# Fitting a helical minibinder to ribonuclease VapC

An aspartate at the end of a short helix puts a negative charge among the leucines, isoleucines and phenylalanines of this site on ribonuclease VapC from Actinomycetes. The binder is a three-helix protein of 72 residues. Every structure and every effect on binding described here is computed, with nothing measured at the bench.

Target sequence: MKGPPTALLDTSALIKLDQIDDPLRLPQQSRISALTLAELSVGPLVTRSNHERAIRQARLQFAEFAESSFDALPFDADVARVFGRVSADLRRSGRKITARSFDAMIAATALFHGLPLITANPKDFDGIAELEIITL

Starting binder: MKKKKLSKEEVIERAEAIKELFKKAKSIEELNEVKDQVYELLEQLKENGQIESLIYIAYLFSVAARAFEEIQ

A model of the two together, with the target as the first chain:
Amino acid sequence: MKGPPTALLDTSALIKLDQIDDPLRLPQQSRISALTLAELSVGPLVTRSNHERAIRQARLQFAEFAESSFDALPFDADVARVFGRVSADLRRSGRKITARSFDAMIAATALFHGLPLITANPKDFDGIAELEIITL
Amino acid sequence: MKKKKLSKEEVIERAEAIKELFKKAKSIEELNEVKDQVYELLEQLKENGQIESLIYIAYLFSVAARAFEEIQ
């Protein structure tokens, strides 16, 4: 088996998989957070053109595939406790982040499950103690 | 008719071929036709229990999403 063993992909990594130069670098076992499913599902309630509708449909089909093919990790009370520590780390590093930030919640999920986080935006996670970051 | 199990190398080769078809598509209708091939590959992988290869389907959905955004 080749590539990293098991990793949590954040939403940016999942959306930007097309930018990987060698598909062999993709992880052998991938996890996502339920928050990523939520992010993929966000979009306008009304599409105004055939082009906008096609974009929305493609994203929803991606979300449906991700839900059926990956066992999304929940954001439960145990992860919420870790989220408090992540938020403190980010505030200490001078970053402005809300308690409802998907990035902080996804980072807490990775930390709670002991998984490295694969991201296209590694700078968003600077200052979070013990978080292993793998750049896409 | 059940399709054969693919090696990892064959999955990657098929995925890259589908990616090239997304690049060549000139309309939303053509993009949807290429997307059907993604679902065909997905079904082939699922029928053969190739769960570790489903990351390549995620890769292709990412390619599709960008193609739909860029086709304008």

That aspartate is target D18, and binder helix 3 surrounds it with Y59, S62, V63 and R66. The same helix crosses target F62, F65 and F70, while helices 1 and 2 reach the edges of the site. Each mutant is made from the running best and compared with it.

## 1. V63A

Binder V63, on helix 3, rests against target D18. Trimming it to alanine is predicted to be advantageous, and this mutant becomes the running best. A63 still touches D18, while binder K19 and R66 gain hydrogen bonds to the backbones of target D18 and I15, respectively. The smaller side chain probably lets its neighbours settle closer.

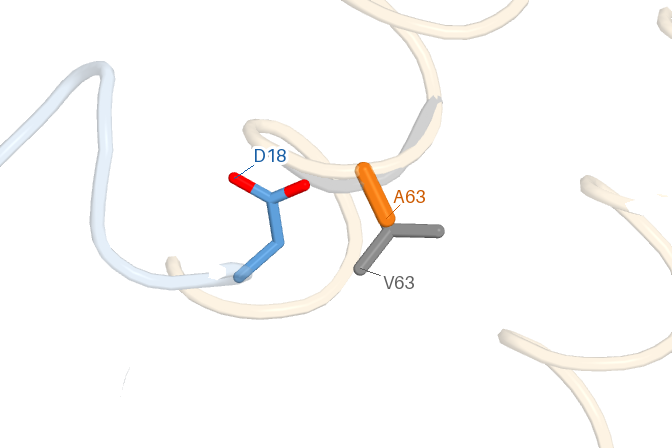
V63A beside target D18, with the old side chain gray, the new one orange and the target's residues blue. Throughout, dashed lines are the polar contacts of just the one model drawn; the text counts only contacts that most of the models share.

## 2. A58K

Binder A58 faces the ring of target F70. Lysine here is predicted to be severely damaging. The model cannot place this mutant reliably, but a long, charged side chain presumably has neither room nor water in that aromatic patch.

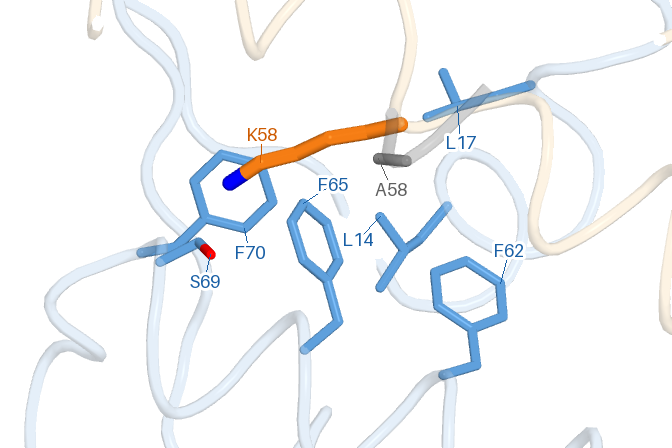
A58K laid onto the earlier pose, among target L17, F62, F65 and F70.

## 3. K35T

On helix 2, binder K35 hydrogen-bonds to target Q61. Threonine is predicted to be tolerated, with no gain, so lysine stays. The shorter residue only grazes Q61, suggesting that this hydrogen bond contributes little.

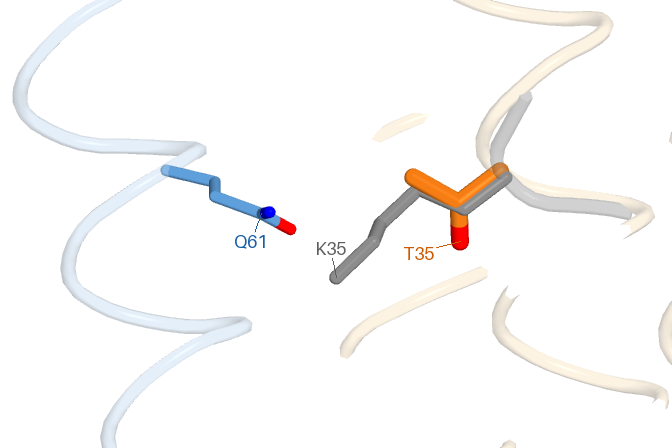
K35T beside target Q61.

## 4. L54N/A63I/F68Y

Binder L54 skims target F65, S69 and F70, and binder A63 touches target D18. Binder F68 lies across target A54, I55 and A58, its backbone hydrogen-bonded to H51. Together, the mutations are predicted to be damaging.

N54 gains a hydrogen bond to the target S69 backbone and Y68 keeps the old contacts, but the K19 and R66 bonds that came with V63A disappear. Renewed bulk at 63 is a plausible cause, though it is not tested alone.

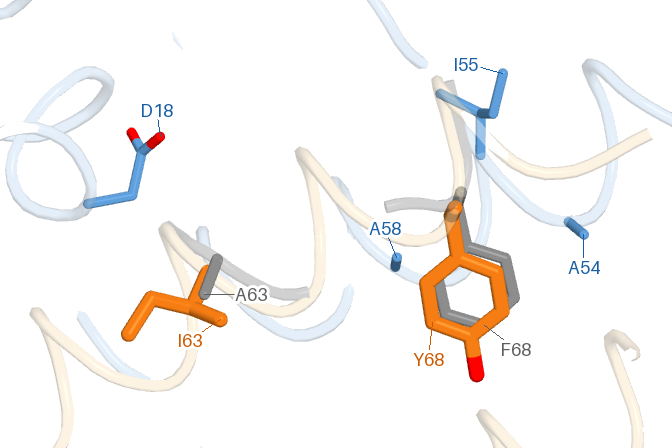
F68Y and A63I with target D18, A54, I55 and A58.

## 5. S62W

Binder S62 hydrogen-bonds to the target's D18 side chain and to the backbone of I15, L17 and D18. The tryptophan replacement is predicted to be highly damaging, and no dependable complex emerges. An indole probably cannot fit where the small hydroxyl sits, let alone reproduce its bonds.

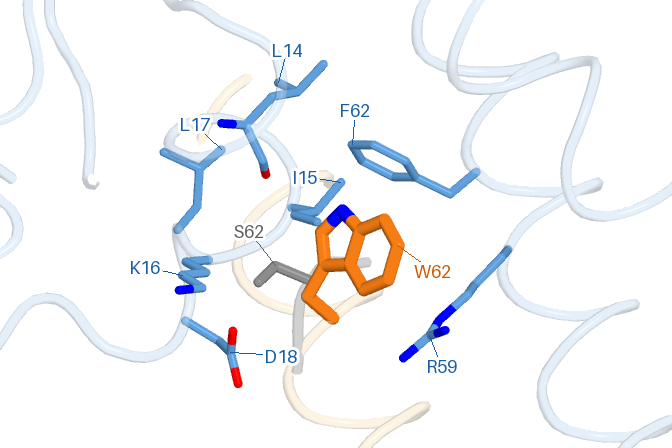
S62W amid target I15, L17, D18 and F62.

## 6. I12M

From helix 1, binder I12 leans on target P23 and L24. Methionine is predicted to be neutral and is not kept. It touches the same pair, so either hydrophobic shape seems adequate.

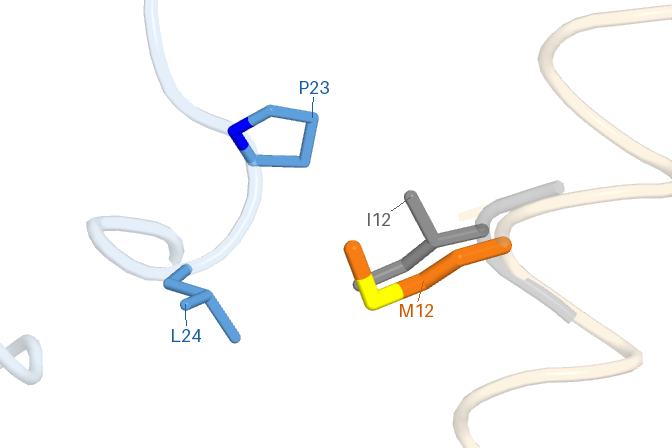
I12M against target P23 and L24.

## 7. I28K

Binder I28, on helix 2, contacts target H51 and A54. This mutation is predicted to be damaging. Lysine finds no lasting partner, and helix 3 contacts shift: some form, but binder F61 loses target Q61 and binder F68 loses target I55. The isoleucine may help steady this end of the interface.

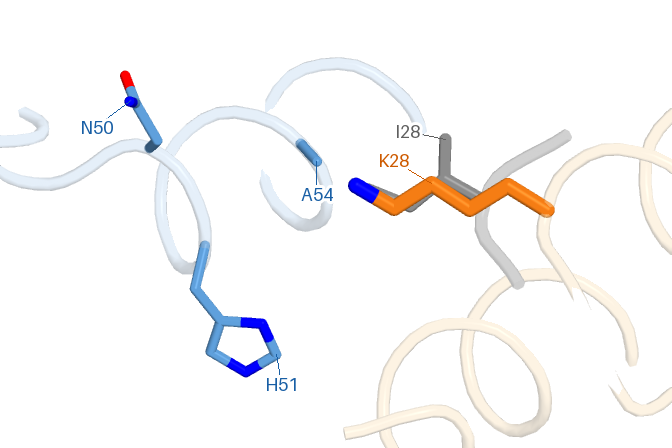
I28K near target N50, H51 and A54.

## 8. L42F/F68M/E69D

Binder L42 meets target F65, binder F68 covers target A54, I55 and A58, and binder E69 brushes target H51 and I55. The combination is predicted to be very damaging.

F42 retains its partner and D69 touches target I55, but M68 makes only glancing contact, and binder I28 loses target A54. Losing the ring at 68 is a reasonable suspect, although the three effects cannot be separated.

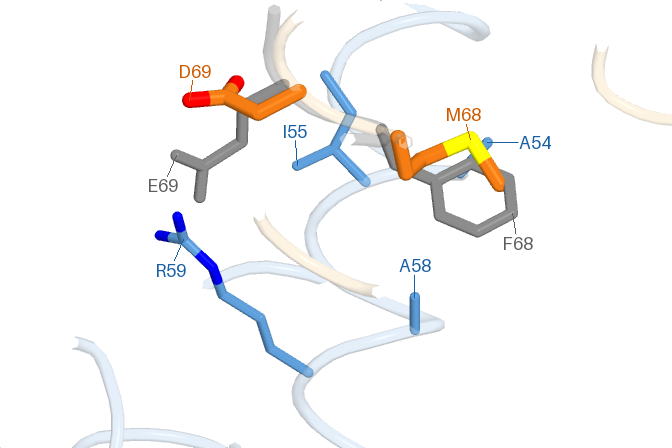
F68M and E69D facing target A54, I55, A58 and R59.

## 9. I55G/Y56W/A58N

Early in binder helix 3, I55 touches target L26, Y56 lies against target P23 and L26 with a hydrogen bond to the P23 backbone, and A58 meets target F70. Changing all three is predicted to be strongly damaging.

There is no trustworthy pose to inspect. Glycine may weaken the helix, tryptophan may crowd its neighbours, and asparagine would bring a polar group into the patch where lysine also fares badly.

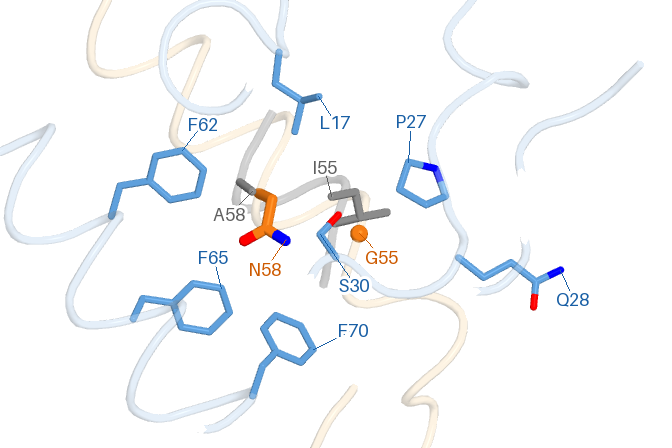
A58N and I55G with target L17, P27, S30, F62, F65 and F70.

## 10. K8L/I28Q/R66D

Binder K8 just reaches target L24, and binder I28 contacts target H51 and A54. Binder R66 forms a salt bridge with target D18, touches Q19 and bonds to the I15 backbone. This mutant is predicted to be severely damaging, and its placement is uncertain.

Setting a carboxylate beside D18 would turn attraction into repulsion. That is the likeliest explanation, but losing I28 could also contribute.

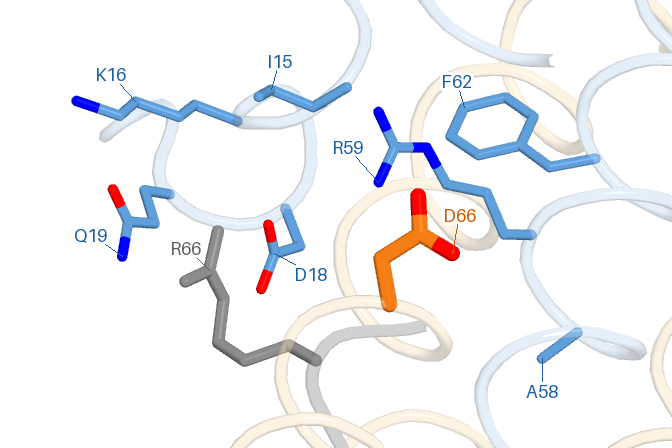
R66D laid onto the earlier pose, near target I15, D18 and Q19.

## 11. K8R/I57V/F68Y

Binder K8 has only a light touch on target L24, binder I57 rests on target F65, and binder F68 spans target A54, I55 and A58. The trio is predicted to be advantageous, and all three mutations join V63A in the running best.

R8 hydrogen-bonds to the backbone of target L24 and L26, while V57 and Y68 keep their predecessors' partners. Binder L54 and I55 pick up target S69 and S30, respectively, although binder R66 loses its bond to target I15. The arginine shows the most obvious new contacts, but that does not establish it as the cause.

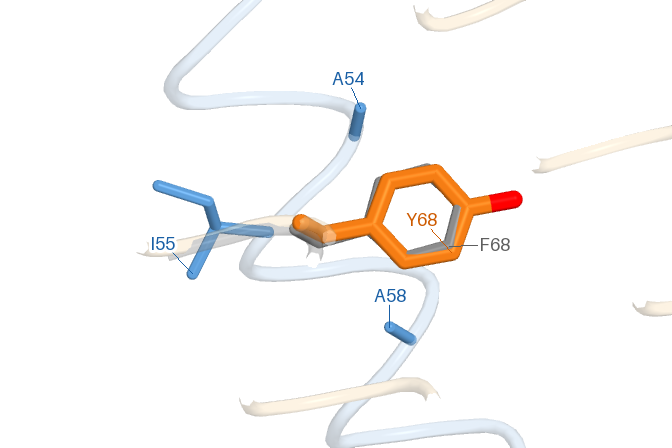
F68Y over target A54, I55 and A58.

## 12. S53N

Binder S53, on helix 3, has no persistent contact with the target. Asparagine is predicted to make essentially no difference, and serine stays. The new side chain finds no partner either, which probably explains the indifference.

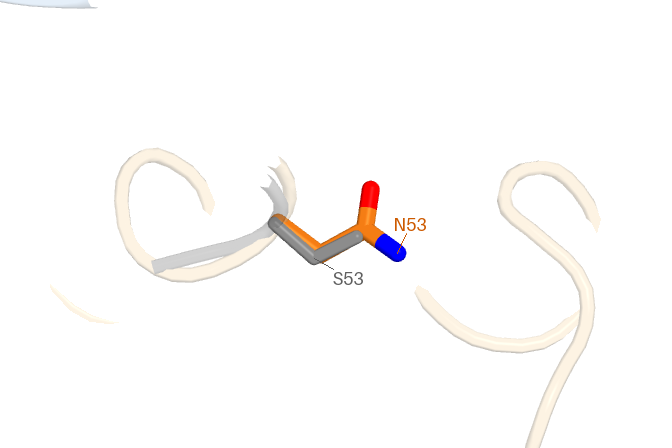
S53N, with no target residue near enough to draw.

## 13. I55M

Binder I55 now sits against target L26 and S30. The swap is predicted to be tolerated without benefit, so it is not carried forward. Methionine reaches target L9, L26, P27 and F70. The wider contact brings no evident reward, perhaps because ordering a flexible side chain has a cost.

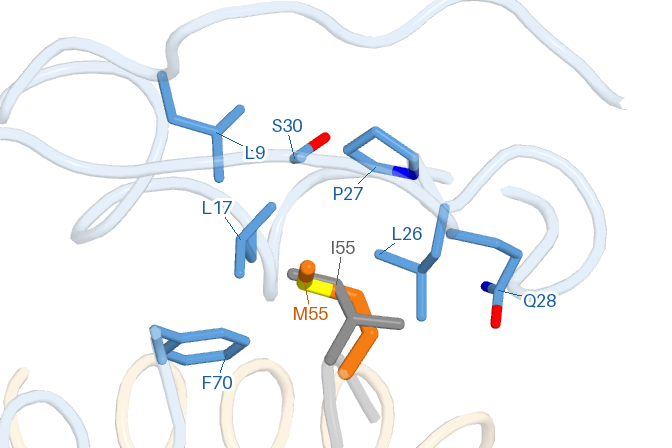
I55M among target L9, L26, P27, S30 and F70.

## 14. R8K

Binder R8 touches target L24 and bonds to the L24 and L26 backbone. Returning it to lysine is predicted to be neutral, and the running best keeps arginine. K8 loses those bonds and merely brushes target L24 and Q28. The gain in mutant 11 may therefore owe more to I57V, F68Y or both, though their contacts do not show why.

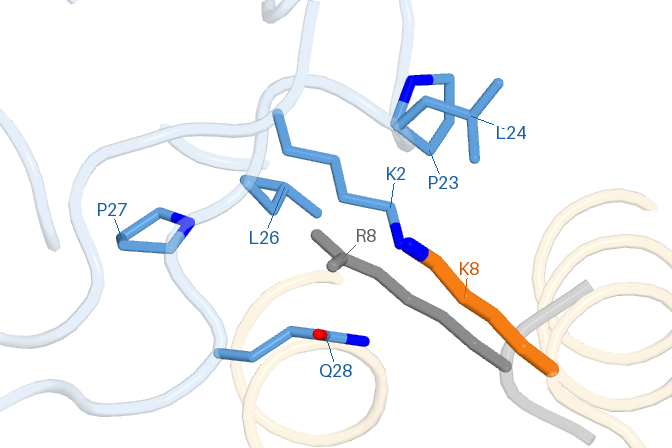
R8K near target L24, L26 and Q28.

## 15. A65L

Binder A65, on helix 3, scarcely reaches target A58. Leucine is predicted to be advantageous and enters the running best. It nestles against target I15 and R59, and binder R66 regains its bond to the I15 backbone. The larger hydrophobic side chain appears to fill space that alanine leaves empty.

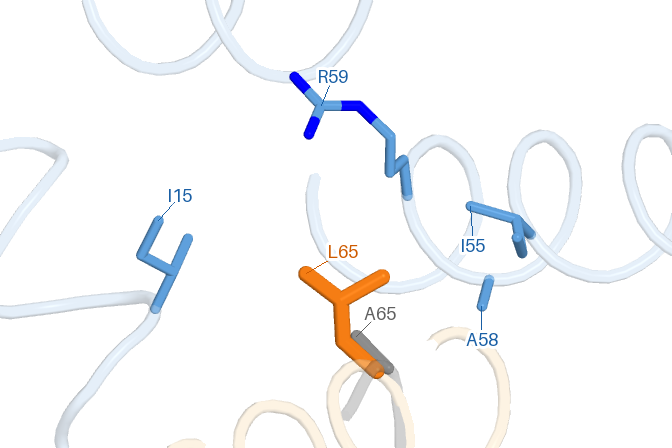
A65L with target I15, I55, A58 and R59.

## 16. E69P

Late in helix 3, binder E69 lies against target I55. Proline at this position is predicted to be highly damaging, leaving no reliable arrangement of the two proteins. Lacking an amide hydrogen, it probably disrupts the stretch of helix that presents binder L65, R66 and Y68.

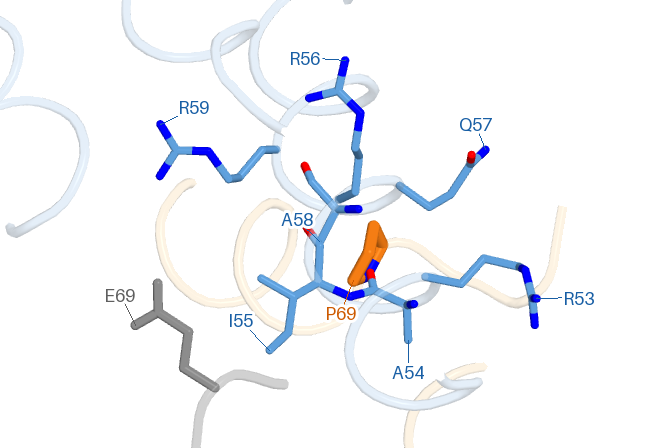
E69P laid onto the earlier pose, beside target A54, I55, A58 and R59.

## 17. Y56F

Binder Y56 lays its ring against target P23 and L26. Removing the hydroxyl is predicted to be tolerated, with no improvement, so tyrosine remains. Phenylalanine keeps both contacts, which suggests that the ring does the work.

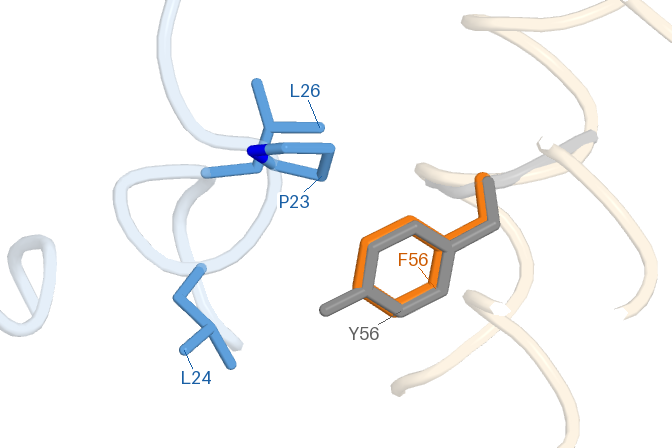
Y56F beside target P23, L24 and L26.

## What the predictions favor

The overall best is mutant 15, carrying K8R/I57V/V63A/A65L/F68Y relative to the start. Its interface is modelled with confidence and is predicted to be far better than the original.

Final binder: MKKKKLSREEVIERAEAIKELFKKAKSIEELNEVKDQVYELLEQLKENGQIESLIYVAYLFSAALRAYEEIQ

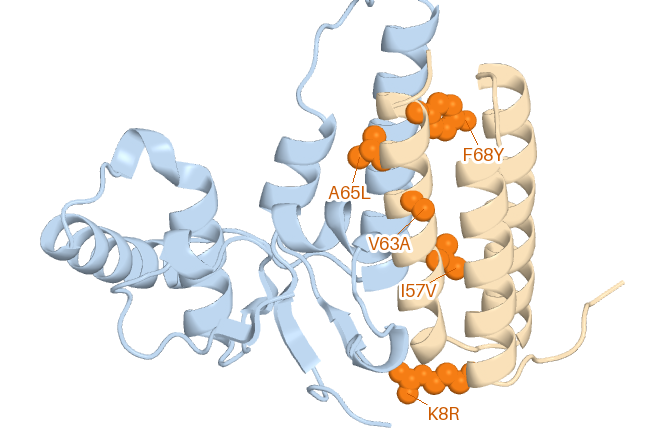
The final complex, with the target pale blue, the binder pale orange and the side chains that differ from the start as orange spheres.

The predictions favor a binder whose helix 3 fits closely around target D18: serine at 62 for hydrogen bonds, a small alanine at 63, and arginine at 66 for the salt bridge. Against the target's phenylalanines they favor alanine at binder position 58, flanked by hydrophobic residues at 57 and 61. Binder Y59 and F61 make broad contacts too, but neither is varied.

Extra bulk is favored at binder position 65, where leucine reaches target I15 and R59. Hydrophobic residues at 12, 28 and 55 suit the edges of the site, as do aromatic rings at 56 and, less certainly, 68. The peripheral hydrogen bonds from 8 and 35 appear dispensable.

The clearest things to avoid are lysine at 58 or 28, tryptophan at 62 and proline at 69. An acid at 66, a branched residue at 63 and loss of the ring at 68 also look unfavorable, though most of that evidence comes from combined mutations.